# Mutating an antibody Fv against GlmS

Our target was glutamine--fructose-6-phosphate aminotransferase (GlmS) from Sulfurisphaera tokodaii.

Target sequence: VIEEIKNAERVIVIGAGTSYHAGLYFSIELNRLGINSLPVIASEYYNVRSKKGDLVFAISQSGETIDVLQGIRMMRNSGAKIISLTNVIESAIARESDYKIYMRAGPEIGVAATKTFTTQLASILFILSVLKKENLKKMEK

Starting Fv, numbered sequentially along each chain: VH: QLQLQESGPGLVKPSETLTLTCTVSGGSISSRNYYWVWIRQPPGKGLEWIGHIYYSGRTYYNPSLKSRVTVSVDTSKNQFSLKLNSVAATDTALYYCARHDYGDSGSAFDIWGQGTLVTVSS VL: QSALTQPASVSGSPGQSITISCTGTSSDVGSYNLVSWYQQHPGKAPELMIYKVSNRPSGVSDRFSGSKSGNTASLTISGLQAEDEADYYCSSYTSDYTWVFGGGTKLTVL

Predicted complex (target, then binder):
Amino acid sequence: VIEEIKNAERVIVIGAGTSYHAGLYFSIELNRLGINSLPVIASEYYNVRSKKGDLVFAISQSGETIDVLQGIRMMRNSGAKIISLTNVIESAIARESDYKIYMRAGPEIGVAATKTFTTQLASILFILSVLKKENLKKMEK
Amino acid sequence: QLQLQESGPGLVKPSETLTLTCTVSGGSISSRNYYWVWIRQPPGKGLEWIGHIYYSGRTYYNPSLKSRVTVSVDTSKNQFSLKLNSVAATDTALYYCARHDYGDSGSAFDIWGQGTLVTVSS
Amino acid sequence: QSALTQPASVSGSPGQSITISCTGTSSDVGSYNLVSWYQQHPGKAPELMIYKVSNRPSGVSDRFSGSKSGNTASLTISGLQAEDEADYYCSSYTSDYTWVFGGGTKLTVL
């Protein structure tokens, strides 16, 4: 997964609602690391022209967000590879992705919406921490 | 509080075009998390999904009605509309507009209008 | 369309539990966790009771529960009450990017 992100010509990050906001944060941080990235509101996927060399990072806690599913189908048909970040094994989005990352949430303490966003951010922060470590190694050379 | 209200003629002649309008109040139709939906129910029968529209104009339709249906949106009036061409007696039904929440927190028809009866008769 | 099969009617006595089935195909109920259930009292608009197979909206009694196995979704009403007498419809997303409803089930409380 990390190598796919580093080697992509562009990382398209797609999500709906709070997942879009998590994806927006991820996209901003990827650009700060020198990785070309485009955040996409899932309901507006039809405005995005994808191509071979694009990597699509699809964020859906349920794995059943309809506009995310429809968006990744369109983008895969145009040659993009799909990574999904979801919490449901064998969900529609996970089944149709080339690579799958499953969120792991701890015991429920707060409201469901807060827990979902927190686990999405934790997963994103972990990915970013690995990418940042690799950038620091390059700069030391 | 968001509300939906259908309006339009109660009687339409066969072969003519049915036009209905749904007015959205207490909220904005220009929302990125909702589709705006038409559903009908013939007297004494079940529900039939007609189609829906996203506020930017993107539409999806029931294949059995696709050749006769147009759904449109007017964001300046906070309204969306149904046109059904070449109506017949079988198009007599109670017509509902509804909101479809399709994000991770929803994915159902969560708000419905009261419905408006349309009779197709000479 | 009646793409989803529901029994035409079910009945139960107050206090009992009843289950309404909704059978689709591998292209709808079987592929997506996007089944919802609607209650419709006579002369009224449908009301959402269950979404995404098993979730209850705020204000819906915990007597209503939903589940799915294979191509069949189920609505279960426990502790049946007279006010539960209504028509019930299931709905599902399809692989063709459309929505379908079941034919409806009339619940009679005896």
């Amino acid at each position: 997964v990390i190598e796919e992100i580093k080697n992509a010509e562009r990382v398209i990050v797609i999500g709906a609602g709070t997942s879009y906001h998590a994806g927006l944060y991820f996209s901003i941080e990827l650009n700060r690391l020198g990785i070309n990235s485009l955040p996409v509101i899932a309901s507006e996927y039809y405005n995005v022209r994808s191509k071979k060399g694009d990597l699509v990072f699809a964020i859906s806690q349920s794995g059943e967000t309809i506009d995310v599913l429809q968006g990744i189908r369109m983008m895969r048909n145009s040659g993009a590879k799909i990574i999904s970040l979801t919490n449901v094994i064998e969900s529609a989005i996970a089944r149709e992705s080339d690579y799958k990352i499953y969120m792991r949430a701890g015991p429920e303490i707060g409201v469901a919406a807060t827990k979902t966003f927190t686990t999405q951010l934790a997963s994103i922060l972990f990915i970013l921490s690995v990418l940042k470590k690799e950038n620091l190694k390059k700069m030391e050379k | 509080q968001l509300q939906l209200q259908e309006s339009g003629p109660g009687l339409v002649k066969p072969s003519e075009t049915l036009t209905l309008t749904c007015t959205v109040s207490g909220g904005s139709i220009s929302s990125r998390n909702y589709y705006w939906v038409w559903i009908r129910q013939p007297p004494g029968k079940g529900l039939e999904w007609i189609g829906h529209i996203y506020y930017s104009g993107r539409t999806y339709y029931n294949p059995s009605l696709k050749s006769r249906v147009t759904v449109s949106v007017d964001t300046s009036k906070n309204q969306f509309s149904l046109k059904l061409n070449s109506v017949a007696a079988t198009d007599t039904a109670l017509y509902y507009c509804a909101r479809h929440d399709y994000g991770d927190s929803g994915s159902a028809f969560d708000i419905w209008g009261q419905g408006t009866l349309v009779t197709v008769s000479s | 369309q009646s793409a989803l099969t529901q029994p035409a009617s079910v009945s139960g006595s107050p206090g009992q539990s009843i289950t309404i089935s909704c059978t689709g195909t591998s292209s709808d109920v079987g592929s997506y966790n996007l089944v919802s259930w609607y209650q419709q009292h006579p002369g009224k608009a449908p009301e959402l009771m269950i979404y995404k197979v098993s979730n209850r909206p705020s204000g819906v009694s915990d007597r209503f529960s939903g589940s799915k196995s294979g191509n069949t979704a189920s609505l279960t009403i426990s502790g049946l009450q007279a006010e539960d007498e209504a028509d019930y419809y299931c709905s599902s997303y399809t692989s063709d990017y459309t929505w379908v409803f079941g034919g409806g089930t009339k619940l009679t409380v005896l």

Every structure and every effect on binding here came from a computational prediction, not a measurement.

## 1. Heavy N33S/H100T and light N33K

The interaction made by the heavy N33S/H100T, light N33K variant was predicted to lose much of its strength against the reference, our starting Fv. Light Asn33 had rested against target Glu64 and made a backbone hydrogen bond to it, while the heavy residues had offered little contact. That made the lysine a suspect, but the variant could not be placed reliably enough to tell.

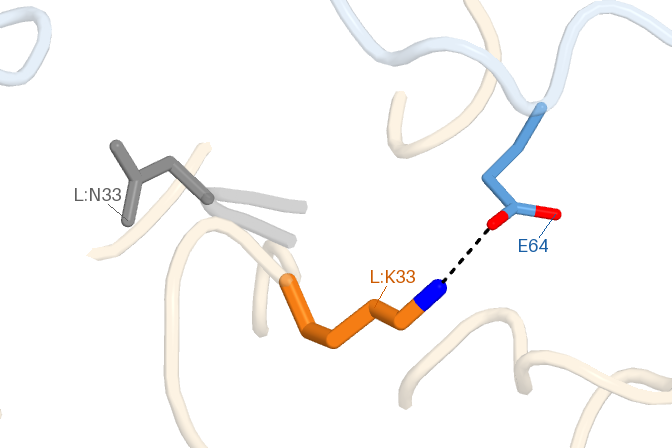
Light N33K near target Glu64, with the old binder overlaid on the new pose, the old side chain gray, the new orange and target residues blue. Dashes in these pictures mark polar contacts in a single prediction; some don't hold up in repeat predictions, and the text doesn't count them.

## 2. Heavy R58V/D104N and light Y32E

Heavy R58V/D104N with light Y32E: a far worse predicted binder, with no dependable pose. Heavy Arg58 had hydrogen-bonded to the backbone of target Ser43, and heavy Asp104 to target Ser19 and Thr65. Light Tyr32 had covered target Leu69 and Ala92, a nonpolar patch that probably suited a ring better than a charge. Any of these mutations could have been responsible.

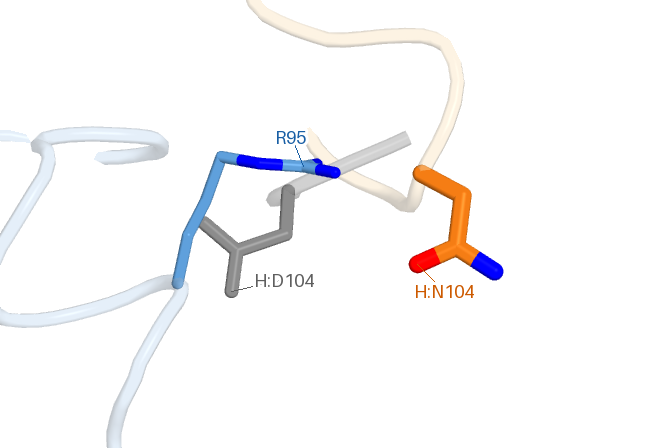
Heavy D104N with target Arg95, the old binder overlaid on the new pose.

## 3. Heavy Y102H and light S31F

The complex bearing heavy Y102H and light S31F was predicted to be about as tight as the reference. The histidine kept tyrosine's hydrogen bond to target Asp67 but lost its packing, while the phenylalanine settled against target Ala92, Arg95 and Glu96. Elsewhere, heavy Arg32 lost its salt bridge to target Glu44. Gains and losses may have cancelled, and neither mutation was kept.

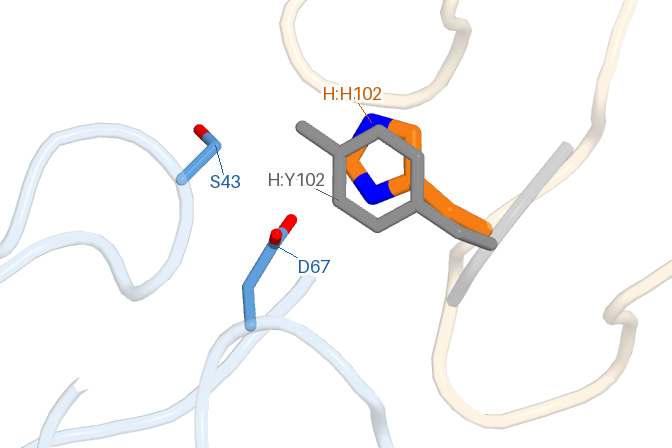
Heavy Y102H with target Ser43 and Asp67.

## 4. Heavy N33S/H100T/D104E

Put simply, heavy N33S/H100T/D104E was predicted to make this binder stick more tightly, and it became the reference. In CDR-H3, Asp104 had hydrogen-bonded to target Ser19 and Thr65. The longer glutamate reached target Ser60, Ser62, Thr65 and the Gln61 backbone, a polar site well suited to a carboxylate.

It was tempting to credit that reach, since heavy Ser33 and Thr100 made no lasting contact. But the mutations came together, and those two might have shaped the loops.

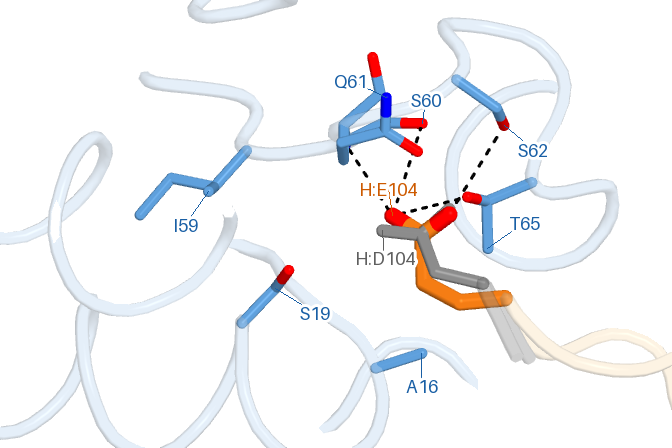
Heavy D104E with target Ser19, Ser60, Gln61, Ser62 and Thr65.

## 5. Heavy R32I/Y60H/Y102F and light Y32N

Here heavy R32I/Y60H/Y102F with light Y32N was examined. Predicted binding was greatly diminished, and the pose became uncertain. On the heavy chain, Arg32 had met target Ile41 and Ser43, Tyr60 target Tyr45 and Gln70, and Tyr102 target Ile66 and Asp67. As in variant 2, light Tyr32 lost its ring, which suggested a shared cause without establishing one.

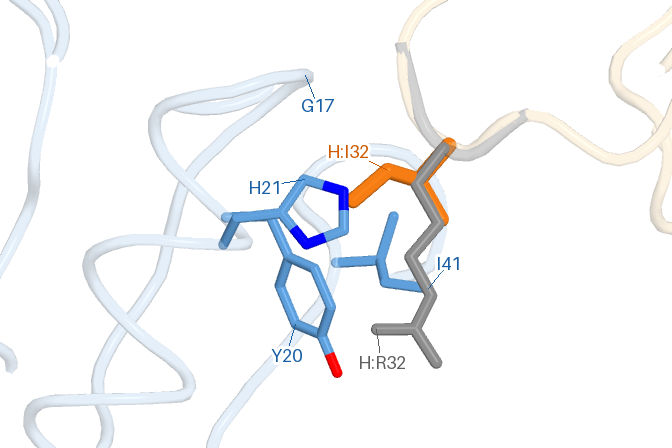
Heavy R32I with target Gly17, Tyr20, His21 and Ile41, the old binder overlaid on the new pose.

## 6. Light T94A/S95G/D96S

The interaction made by the light T94A/S95G/D96S variant was predicted to keep the strength of the reference, which stayed in place. These CDR-L3 positions at most grazed the target, before or after, which may explain their tolerance of smaller side chains. Meanwhile, heavy Tyr60 shifted its hydrogen bonding from target Tyr45 and Gln70 to Tyr46.

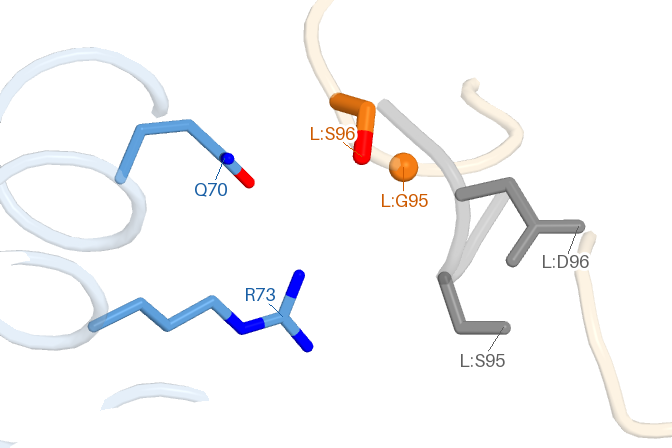
Light S95G/D96S with target Gln70 and Arg73.

## 7. Heavy H52N/E104D

Heavy H52N/E104D: no real change in predicted binding, and no new reference. Heavy position 52 made no persistent contact either way, and Asp104 returned to target Ser19 and Thr65. So glutamate's extra reach seemed dispensable, weakening the obvious reading of variant 4.

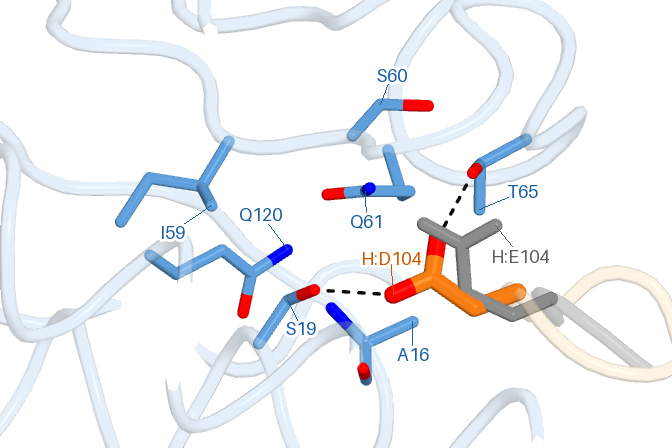
Heavy E104D with target Ser19, Ser60, Gln61 and Thr65.

## 8. Heavy G103S and light L34Y/W99Y

The complex bearing heavy G103S and light L34Y/W99Y was expected to be looser than the reference. Light Leu34 and Trp99 had both pressed against target Ile66. Tyr34 kept that contact but lost target Glu64, and Tyr99 no longer held the target. Heavy position 103 still only brushed the surface, while heavy Tyr60 lost its hydrogen bonds. Poorer burial of the hydrophobic Ile66 was a plausible cause, though no mutation was isolated.

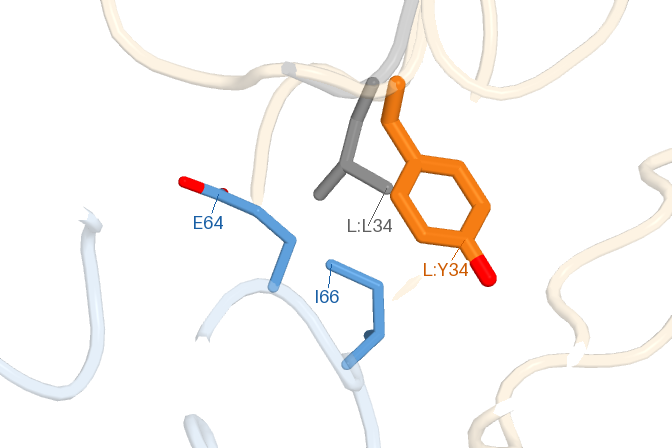
Light L34Y with target Glu64 and Ile66.

## 9. Heavy S33T/Y60N and light T94A/S95G

Put simply, heavy S33T/Y60N with light T94A/S95G tightened the modelled grip, and all four were carried forward. Heavy Asn60 gave up tyrosine's hydrogen bonds to target Tyr45 and Gln70, and the other mutated residues made little or no contact.

The interesting change came at unmutated light Tyr97, which left target Arg73, lay against Tyr45 and Ile66, and hydrogen-bonded to Asp67. Perhaps the smaller Asn60 made room and light Gly95 let the loop adjust. The light mutations had brought no gain in variant 6, where heavy Tyr60 remained.

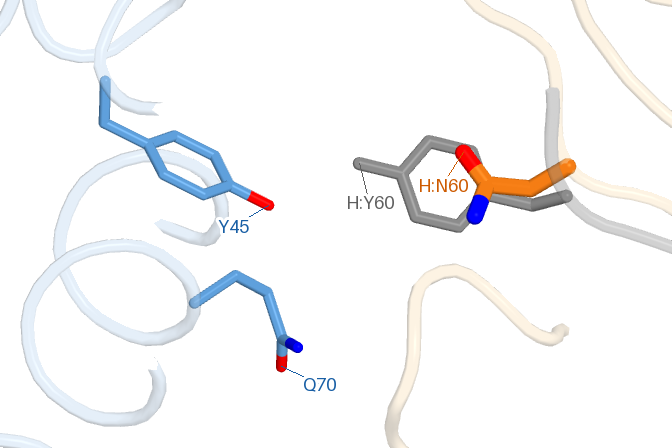
Heavy Y60N with target Tyr45 and Gln70.

## 10. Heavy R58Q/E104L and light D96N

Here heavy R58Q/E104L with light D96N was examined. Computed binding fell steeply, leaving no trustworthy pose. Leucine's side chain could not replace the hydrogen bonds from heavy Glu104 to target Ser60, Ser62 and Thr65. Yet heavy Arg58, which had leaned on target Tyr46, was also gone, so either loss could have mattered. Light Asp96 had only skimmed target Gln70.

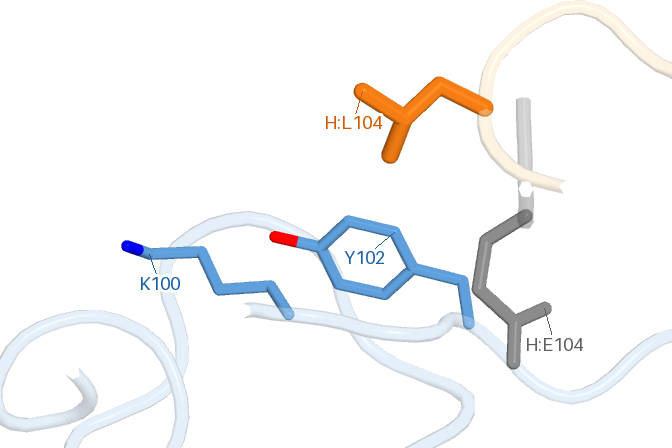
Heavy E104L with target residues Lys100 and Tyr102, the old binder overlaid on the new pose.

## 11. Heavy S56R/S107V

The interaction made by the heavy S56R/S107V variant was predicted to gain strength over the reference, which it replaced. In CDR-H2, Ser56 had hydrogen-bonded to target Tyr46. The long, positive arginine instead lay along target Glu44 and formed a salt bridge with it. Heavy position 107 lost its faint touch on target Ile66. Charge pairing seemed the likelier explanation, although the valine could have helped indirectly.

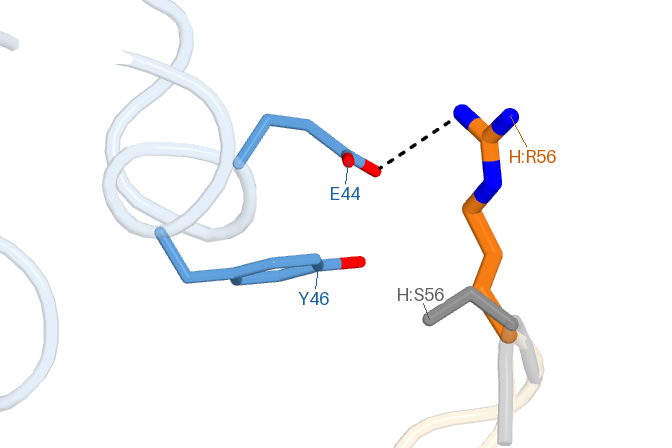
Heavy S56R with target Glu44 and Tyr46.

## 12. Heavy R32Y and light D96S

Heavy R32Y with light D96S: predicted binding stayed about level, and neither was kept. Tyrosine reproduced arginine's packing against target Ile41 and its backbone hydrogen bond to Ser43, neither of which required a charge. Light position 96 remained at the fringe, near target Gln70 and Arg73.

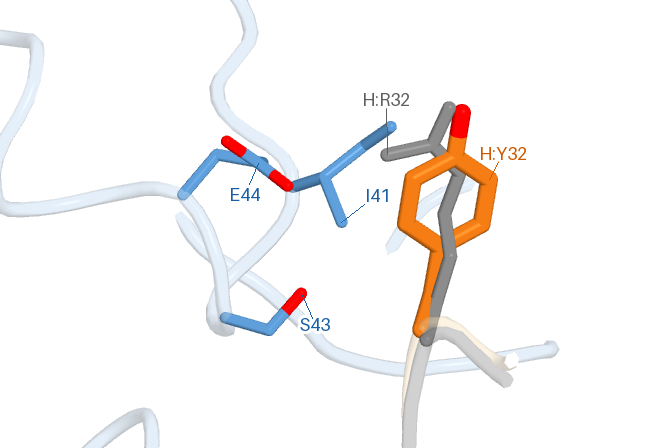
Heavy R32Y with target Ile41, Ser43 and Glu44.

## 13. Heavy Y102N

The complex bearing heavy Y102N was expected to be about as tight as the reference, which was retained. Asparagine still sat against target Ile66, kept the main-chain hydrogen bond with Asp67, and bonded to the Ile66 backbone too. In this setting, the position apparently worked through its backbone more than its ring.

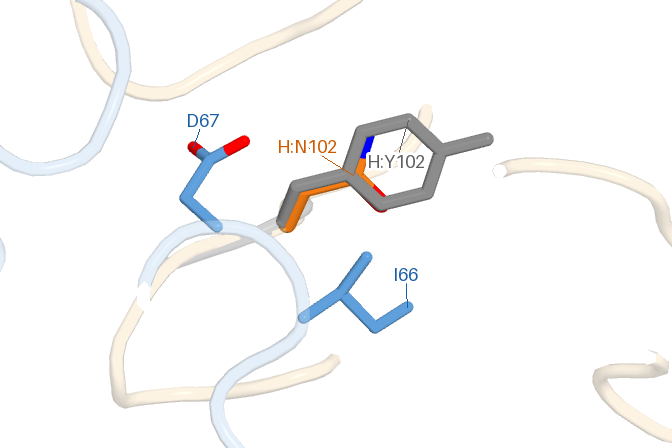
Heavy Y102N with target Ile66 and Asp67.

## 14. Heavy R32Y/E104D and light D96S

Put simply, heavy R32Y/E104D with light D96S was predicted to leave the binder sticking much as before, so the reference stood. Heavy Tyr32 and light Ser96 behaved as in variant 12, letting us isolate the shorter acid. Heavy Asp104 lost target Ser60 and Gln61 but kept the hydrogen bonds to Ser19 and Thr65, which apparently sufficed.

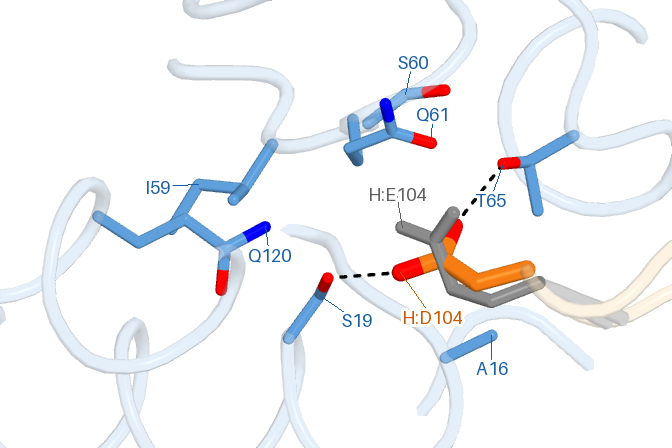
Heavy E104D with target Ser19, Ser60, Gln61 and Thr65.

## What the predictions favored

The best design was variant 11, predicted to bind far better than the start, with a confidently modelled interface. It carried heavy N33T/S56R/Y60N/H100T/D104E/S107V and light T94A/S95G.

Final sequence: VH: QLQLQESGPGLVKPSETLTLTCTVSGGSISSRTYYWVWIRQPPGKGLEWIGHIYYRGRTNYNPSLKSRVTVSVDTSKNQFSLKLNSVAATDTALYYCARTDYGESGVAFDIWGQGTLVTVSS VL: QSALTQPASVSGSPGQSITISCTGTSSDVGSYNLVSWYQQHPGKAPELMIYKVSNRPSGVSDRFSGSKSGNTASLTISGLQAEDEADYYCSSYAGDYTWVFGGGTKLTVL

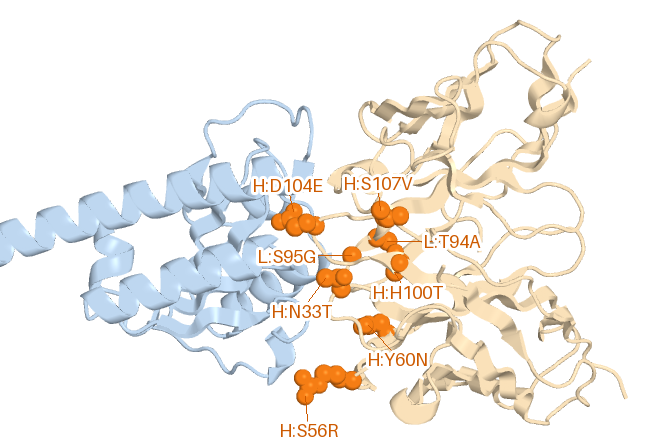
The final complex, with the target pale blue, the binder pale orange and side chains that differ from the start as orange spheres.

So what did this target want? The predictions favored hydrophobic cover over target Ile66, from light Leu34, Tyr93, Tyr97 and Trp99, and the ring of light Tyr32 over target Leu69 and Ala92. They favored positive or hydrogen-bonding partners for the target's acids: heavy Arg56 and Tyr54 at Glu44, and heavy Arg58, heavy Tyr35 and light Tyr97 at Asp67. Heavy position 104 accepted either acid, and a smaller residue at heavy 60 may have made room for light Tyr97. Heavy 32 tolerated tyrosine, and heavy 102 histidine or asparagine.

The predictions disfavored variants that removed the charges at heavy 58 and 104, replaced light Tyr32 with a smaller polar residue, put lysine at light 33, or put tyrosines at light 34 and 99. Each of those warnings came from combined mutations, so the blame on any single residue remained an inference.